# Mutating a nanobody against an archaeal RNA-binding protein

## The starting design

The starting design is a 125-residue nanobody modelled against an archaeal RNA-binding protein, possibly a single domain of it. All structures and binding outcomes here are computed predictions, and none has been measured in the laboratory.

Target: MLRQAKDKSTPVTIRIGKEGITDSVVSELSDQLSKRDIVKAKANRGLLNGSTERTQAFESLADATGSRLVHTRGNTAVFWSGRS

Starting nanobody: EVQLVESGGGLVQPGGSLRLSCAASGVTVNDYTVGWFRQAPGKGREFVATHPRRGGKDRTNYADSVKGRFTISRDNAGNSVYLQMNSLRAEDTAVYYCLFVKFPTSGGYPFYKYWGQGTQVTVSS

Predicted structure:
């Protein structure tokens, strides 16, 4: 069963800055997901233009880290480790 | 034109081994994060393994169900990705897909994500 995290209490612990989704971002997300089930990331405004492009980028980040994209709002995404 | 062609699937008994290959053309494997996913009948696509773009050691990730049994690797010279599958079990039966992902840089550049066509692995007595 996939548990949908509410984004109101989960702090952003990964920020995707002006250089975009780098190897460091992928590695940091992977590392955080190894330690906890839910991680919230936020991209700088203007980095990922359009809702379709943002969703595709976040889905690809989930694929690259072996995690599931469980929530998006604007430039914010919530990732689940896939563990129960 | 980008093509990812998986091979190496087949029928194998429990406890056996298979090595899957994903040969790429139209892209350079070195530029991509690569991975393997699988899909069993009636189930969603499931993560198996990923290998980072630059071969990062502690960033090679495996699903818990395959750790210690499966090994992802890449061959930049041969432009290919591999999945060595040992100690196979019935629950490993699925179509296996390779994945190539290259993330956008700043400024909203397009990103590239490609899936292979899949190769069937069947583990049965």

Residues are numbered sequentially along each chain, without an antibody numbering scheme.

The nanobody sits mainly on the target's helices around Asp23–Ser30 and Gln56–Thr65. In CDR3, Phe103 lies against target Ile21, Val26, Ser60, Leu61 and Ala64, while Phe111 covers Gln56, Ala57 and Ser60. Binder Leu99 rests on target Asp63, and binder Lys113 forms a salt bridge with Asp63 and a hydrogen bond to Ser60.

Thr33 in CDR1 and Thr50 in CDR2 meet target Ala64. CDR2 also places Arg53 and Arg54 at target Asp23, and Arg59 at Ser27. Framework residues Phe37 and Phe47 touch target Asp63 and Gly66, respectively.

Each round mutates the working design, meaning the best so far, and is compared with it.

## Round 1: R53Y+F111K

R53Y+F111K seems to leave predicted affinity intact. In CDR2, Tyr53 still touches target Asp23 but cannot keep arginine's salt bridge. In CDR3, Lys111 makes no lasting contact where phenylalanine covered the helix. The pose shifts, and binder Lys113 loses its hydrogen bond to target Ser60. These losses cost little, suggesting that neither original side chain is essential. The starting design stays.

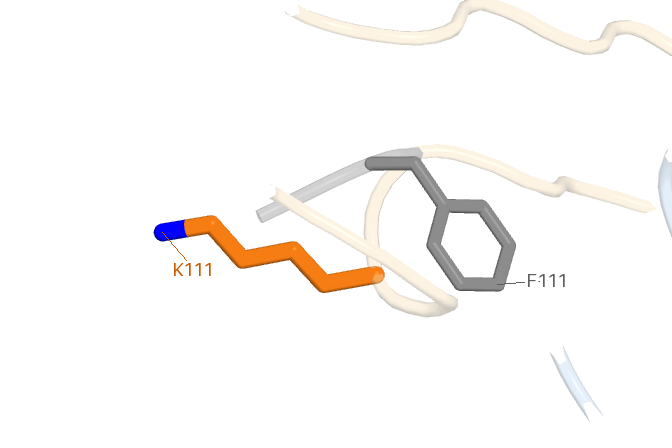
F111K with the old binder laid onto the new pose; close-ups show old side chains in gray, new ones in orange and target residues in blue, though none is near enough to draw here. Throughout, dashed lines are the polar contacts of just the one model drawn; some don't hold up in repeat predictions, and the text doesn't count them.

## Round 2: L99F+F103G

Introduced into the working design, L99F+F103G produces a large loss in predicted binding. No reliable pose emerges, and the pair is dropped. Glycine removes the ring that covered the mostly hydrophobic patch around target Ile21 and Leu61, while Phe99 adds bulk beside target Asp63. Either a cavity or crowding could be responsible.

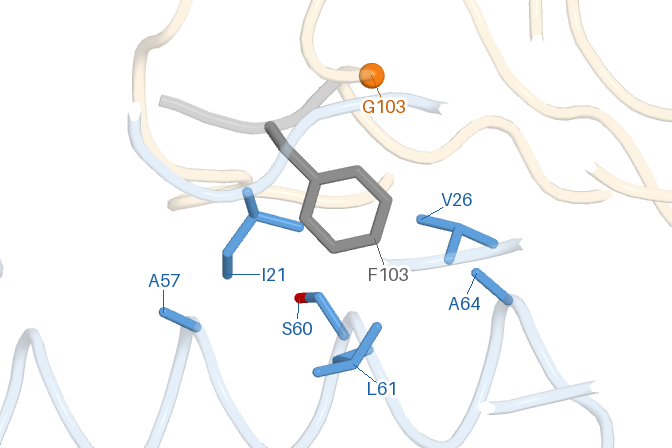
F103G laid onto the earlier pose, with target Ile21, Val26, Ser60, Leu61 and Ala64.

## Round 3: V101T+P104E

The predicted consequence of V101T+P104E is weakened binding. Both CDR3 positions are peripheral. Val101 grazes target Ser60, and Thr101 grazes Ala64 instead. Pro104 brushes target Gly20, Ile21 and Leu48, whereas Glu104 brushes only Ile21. A new contact between binder Asp64 and target Arg83 does not compensate. Such light contacts explain little, though polar groups may be unwelcome near this hydrophobic surface. Neither mutation is kept.

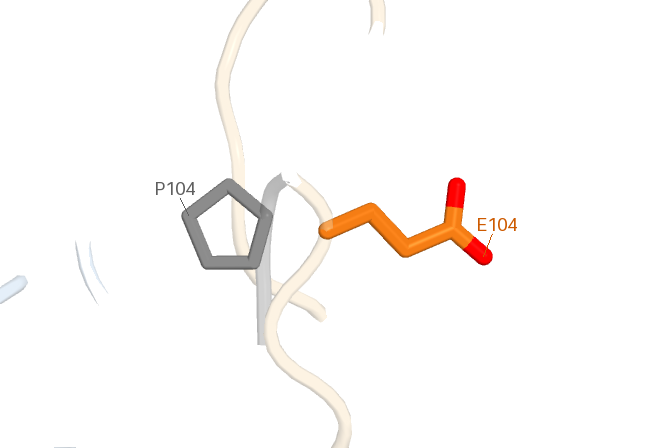
P104E with the old binder laid onto the new pose, with no target residue close enough to draw.

## Round 4: T33Y+F111V

T33Y+F111V seems to enhance predicted affinity, and the variant becomes the working design. Thr33 reached only target Ala64. The longer tyrosine keeps that contact, adds Val26 and hydrogen bonds to Asp23, suiting a spot where nonpolar surface borders a carboxylate.

Val111 retains only target Ala57, and binder Lys113 loses its bond to Ser60. Tyr33 is therefore the likelier source of the gain, although the mutations are not tested separately.

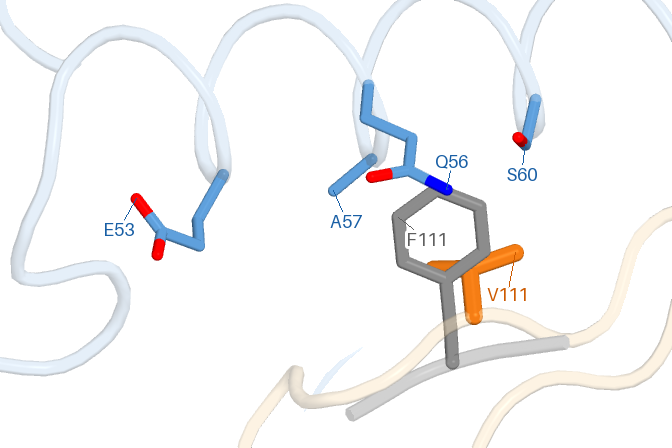
F111V with target Glu53, Gln56, Ala57 and Ser60.

## Round 5: L99G+G108L

In the working design, L99G+G108L produces a large loss in modelled binding. The complex cannot be placed with confidence, and the pair is discarded. Gly99 removes the side chain that rested on target Asp63. Leu108 adds bulk and restricts the backbone where glycine skimmed target Leu47 and Leu48. Either could disturb the shape of CDR3.

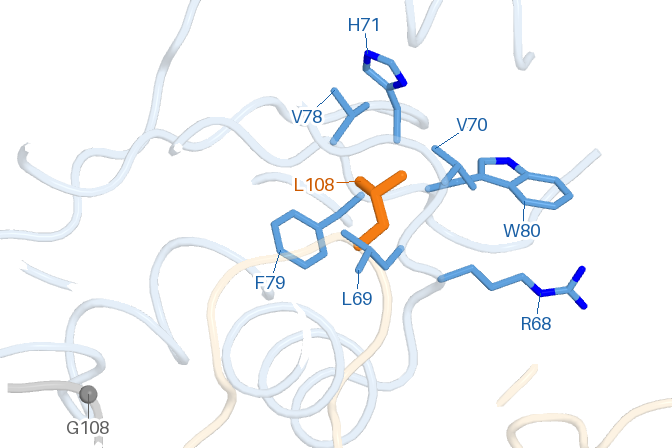
G108L laid onto the earlier pose, with target Arg68, Leu69, Val70, His71, Phe79 and Trp80.

## Round 6: G55N+R59T

The expected consequence of G55N+R59T is preserved binding. In CDR2, position 55 stays clear of the target as either residue. Arg59, by now only skimming target Ser30 and Ser34, gives way to a threonine resting on Ser27. Binder Arg54 gains a salt bridge to target Asp23. These adjustments bring no net benefit, so the working design stands.

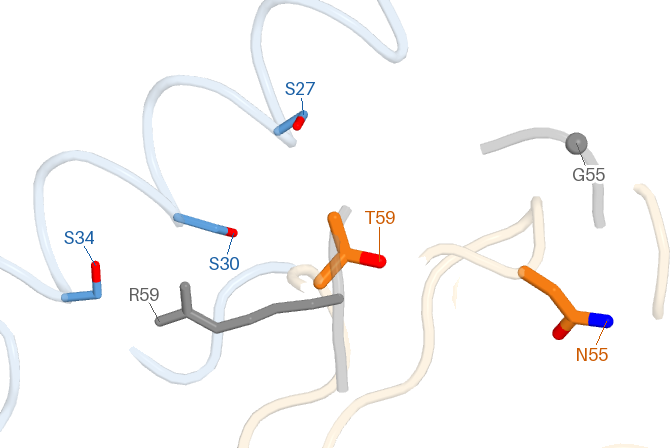
R59T and G55N with target Ser27, Ser30 and Ser34.

## Round 7: G56P+K113R

G56P+K113R seems to leave computed affinity about where it was. Position 56 in CDR2 has no stable contact before or after. Arg113 keeps lysine's salt bridge to target Asp63 and also reaches Glu59, while binder Thr50 gains a hydrogen bond to the backbone of target Ala64. Either positive side chain appears to suit this acidic spot, and the extra bridge may be too exposed to add much. The pair is not adopted.

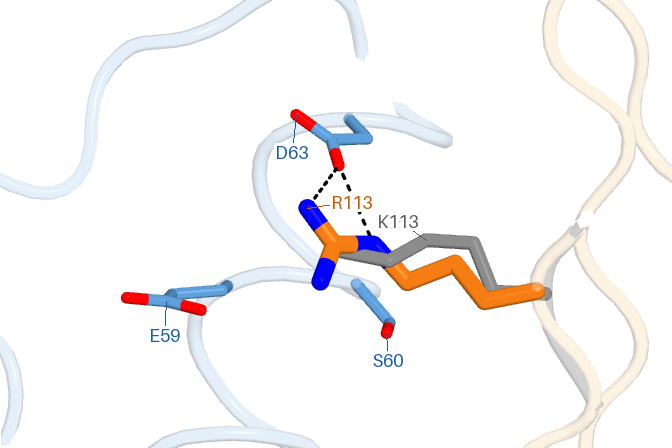
K113R with target Glu59, Ser60 and Asp63.

## Round 8: K57H+T105N

Added to the working design, K57H+T105N produces no net change in predicted binding. The backbone hydrogen bond from CDR2 Lys57 to target Ser27 disappears with histidine. In CDR3, Asn105 brushes target Glu19 just as threonine did. Both positions look peripheral, and neither mutation is carried forward.

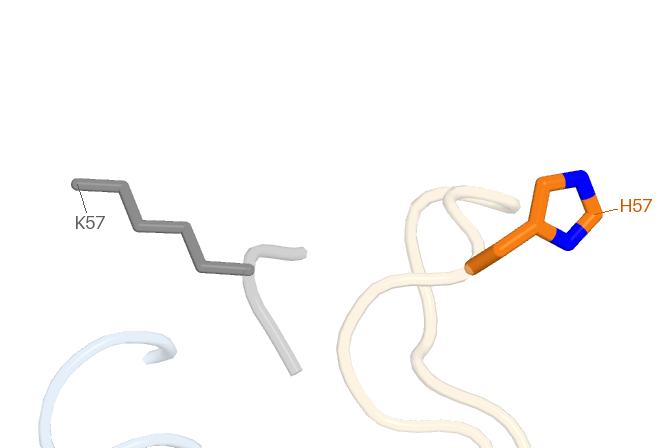
K57H with the old binder laid onto the new pose, with no target residue near enough to appear.

## Round 9: V34T+P52L

The predicted consequence of V34T+P52L is strengthened binding, and both mutations join the working design. Position 34 in CDR1 makes no lasting target contact either way. In CDR2, leucine reaches target Ser30 and Thr65, which the compact Pro52 did not.

Nearby, binder Thr50 gains contact with target Thr65 and a hydrogen bond to the Ala64 backbone. The salt bridge to target Asp23 passes from binder Arg53 to Arg54. Similar bonds appeared without benefit in rounds 6 and 7, so the new packing is the more plausible cause, although Thr34 could act indirectly.

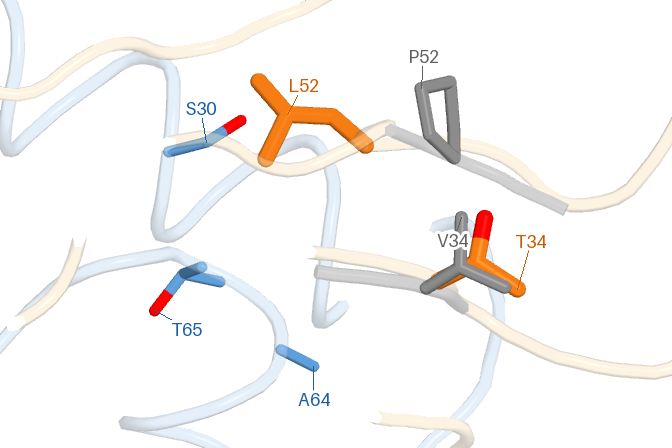
P52L and V34T with target Ser30, Ala64 and Thr65.

## Round 10: Y109L+P110T

Y109L+P110T seems to leave modelled affinity intact. In CDR3, Leu109 lies against target Glu53 as tyrosine did, and position 110 remains out of contact. The aromatic ring appears dispensable here, but leucine finds no better partner. The working design is unchanged.

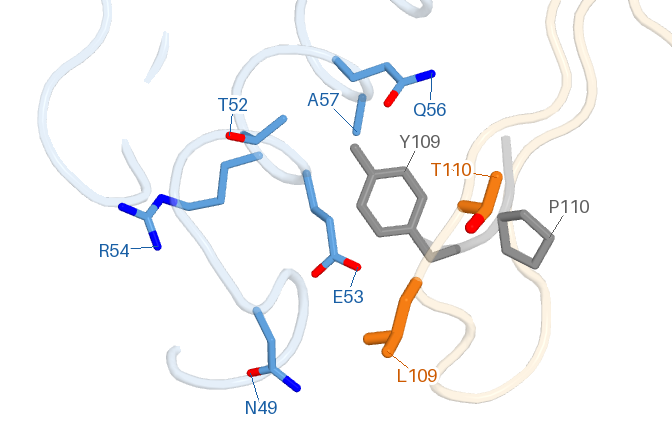
Y109L and P110T with target Asn49, Thr52, Glu53, Gln56 and Ala57.

## Round 11: G107N+Y109L

Introduced into the working design, G107N+Y109L produces no net change in expected binding. Gly107 skimmed the target's Lys18–Gly20 loop and Leu47, while asparagine sits more firmly on Lys18 and Leu47. Leu109 leaves target Glu53 and only grazes Leu48. The gain and loss may cancel, and the pair is set aside.

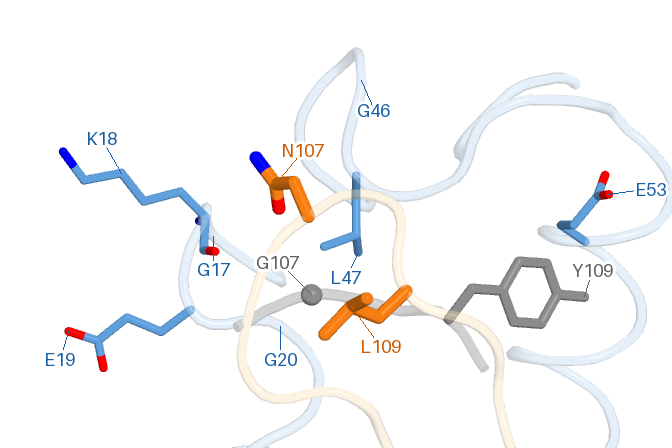
Y109L and G107N with target Lys18, Glu19, Gly20, Leu47 and Glu53.

## Round 12: L99N+F103V

The computed consequence of L99N+F103V is weakened binding. The polar Asn99 hardly reaches target Asp63. Val103 keeps target Ile21 and Ser60 but loses Leu61 and Ala64, suggesting that it is too short to span the patch. Binder Pro104 gains a backbone hydrogen bond with target Ile21 and contacts with Leu48 and Ala57, but these do not make up the difference. Both mutations are dropped.

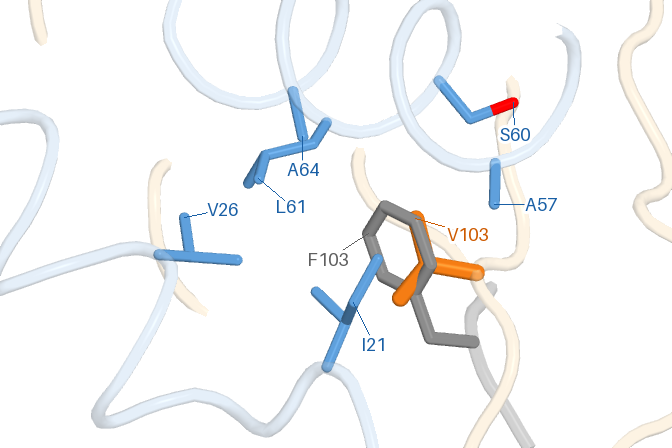
F103V with target Ile21, Val26, Ser60, Leu61 and Ala64.

## Round 13: R54Y+F103E+G108Y+K113S

R54Y+F103E+G108Y+K113S seems to diminish predicted affinity sharply. No dependable pose remains, and nothing is kept. Tyr54 and Ser113 cannot form the salt bridges to target Asp23 and Asp63. Glu103 brings a charge to the hydrophobic patch, and Tyr108 replaces a flexible glycine that had no stable contact. Removing positive charges and adding a negative one plausibly suits this acidic face poorly, but the effects cannot be separated.

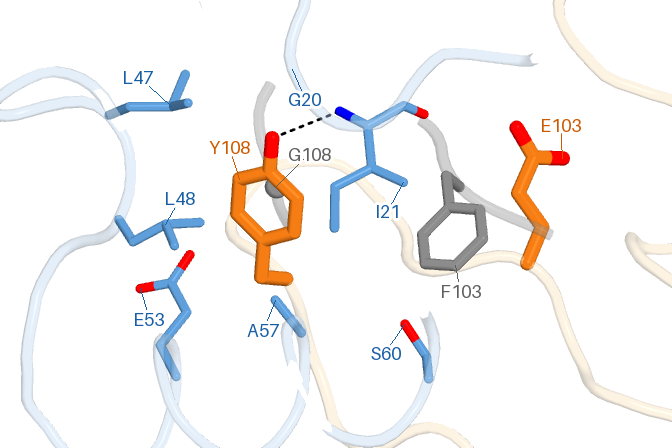
F103E and G108Y with target Gly20, Ile21, Leu47, Leu48, Ala57 and Ser60.

## Round 14: Y33A+R59K+F103I+Y109N

In the working design, Y33A+R59K+F103I+Y109N produces a large loss in predicted binding. The pose is unresolved, and the set is discarded. Alanine lacks Tyr33's reach to target Asp23 and Val26, and Ile103 is hydrophobic but lacks the broad ring. Lys59 conserves the charge of Arg59, which now pairs with target Asp31, and Asn109 shortens the side chain facing target Glu53. Positions 59 and 109 have tolerated other changes, so suspicion falls on 33 and 103.

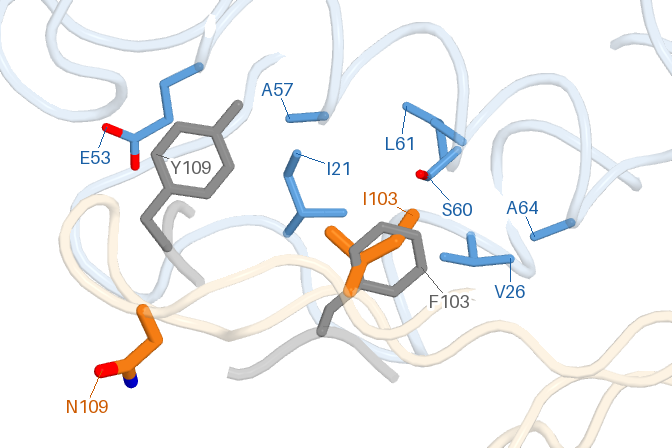
F103I and Y109N with target Ile21, Val26, Glu53, Leu61 and Ala64.

## Round 15: Y33R+L52Q+V101P+F103L

The modelled consequence of Y33R+L52Q+V101P+F103L is greatly weakened binding. Without a trustworthy pose, explanations rest on the old contacts. Arg33 might pair with target Asp23 but offers no ring for Val26 and Ala64. Gln52 makes the contact with target Ser30 and Thr65 more polar, and Leu103 shrinks the cover over the hydrophobic patch. Pro101 may distort CDR3 where valine only grazed target Ser60. The working design stands.

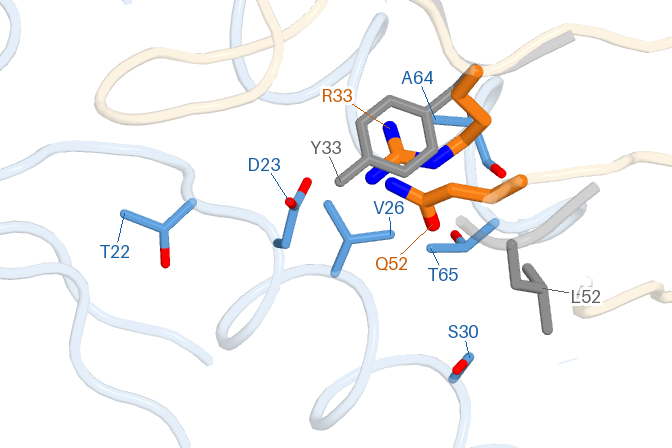
Y33R and L52Q laid onto the earlier pose, with target Asp23, Val26, Ser30, Ala64 and Thr65.

## Round 16: R59I+P104G+Y109L+P110T

R59I+P104G+Y109L+P110T seems to enhance predicted affinity, giving a new working design. Where Tyr109 lay on target Glu53, leucine now nestles among Gly20, Ile21, Leu47, Leu48 and Ala57, a much better chemical match. Binder Val111 and Lys113 regain contact with target Ser60, and binder Arg53 settles on Ser27. Ile59 gives up the salt bridge to target Asp31, Gly104 brushes Glu19 as proline did, and Thr110 stays out of contact.

Y109L+P110T alone gave no predicted gain in round 10, so R59I, P104G or both appear necessary. Perhaps glycine lets CDR3 bend enough to seat Leu109.

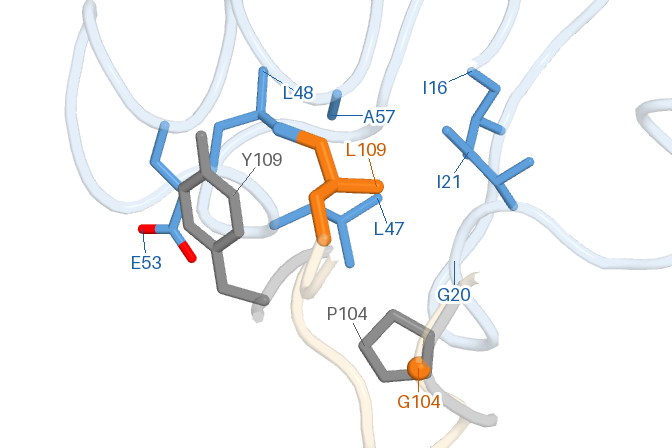
Y109L and P104G with target Ile16, Gly20, Ile21, Leu47, Leu48 and Ala57.

## The final design

The best design overall comes from round 16 and carries T33Y+V34T+P52L+R59I+P104G+Y109L+P110T+F111V. It is predicted to bind far better than the start, with a confidently modelled interface.

Final nanobody: EVQLVESGGGLVQPGGSLRLSCAASGVTVNDYYTGWFRQAPGKGREFVATHLRRGGKDITNYADSVKGRFTISRDNAGNSVYLQMNSLRAEDTAVYYCLFVKFGTSGGLTVYKYWGQGTQVTVSS

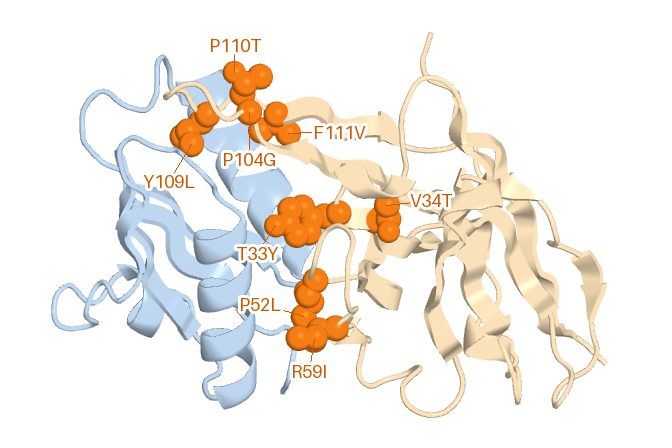
The final complex, with the target in pale blue, the binder in pale orange and side chains that differ from the start as orange spheres.

## What this target wants from a binder

The predictions favor broad hydrophobic coverage around target Ile21. Phe103 spans from there to Val26, Leu61 and Ala64, while Leu109 fills the neighbouring patch at Leu47, Leu48 and Ala57 when the loop allows. They also favor Tyr33, with its ring on target Val26 and hydroxyl at Asp23, and Leu52 against target Ser30 and Thr65.

Around this core, the models retain positive side chains at binder 54 and 113, facing target Asp23 and Asp63, with lysine or arginine serving at 113. Binder Leu99 and Phe37 rest on target Asp63, and binder Thr50 and Asn61 hydrogen bond to the target backbone at Ala64 and Thr65. Binder positions 55–57, 59, 105, 110 and 111 appear more tolerant.

The predictions argue against replacing Phe103, Leu99 or Tyr33, or putting bulk at Gly108, although each such change was tried only alongside others. Extra polar contacts at the rim bring little predicted benefit by themselves, whereas every gain comes with new packing against the target.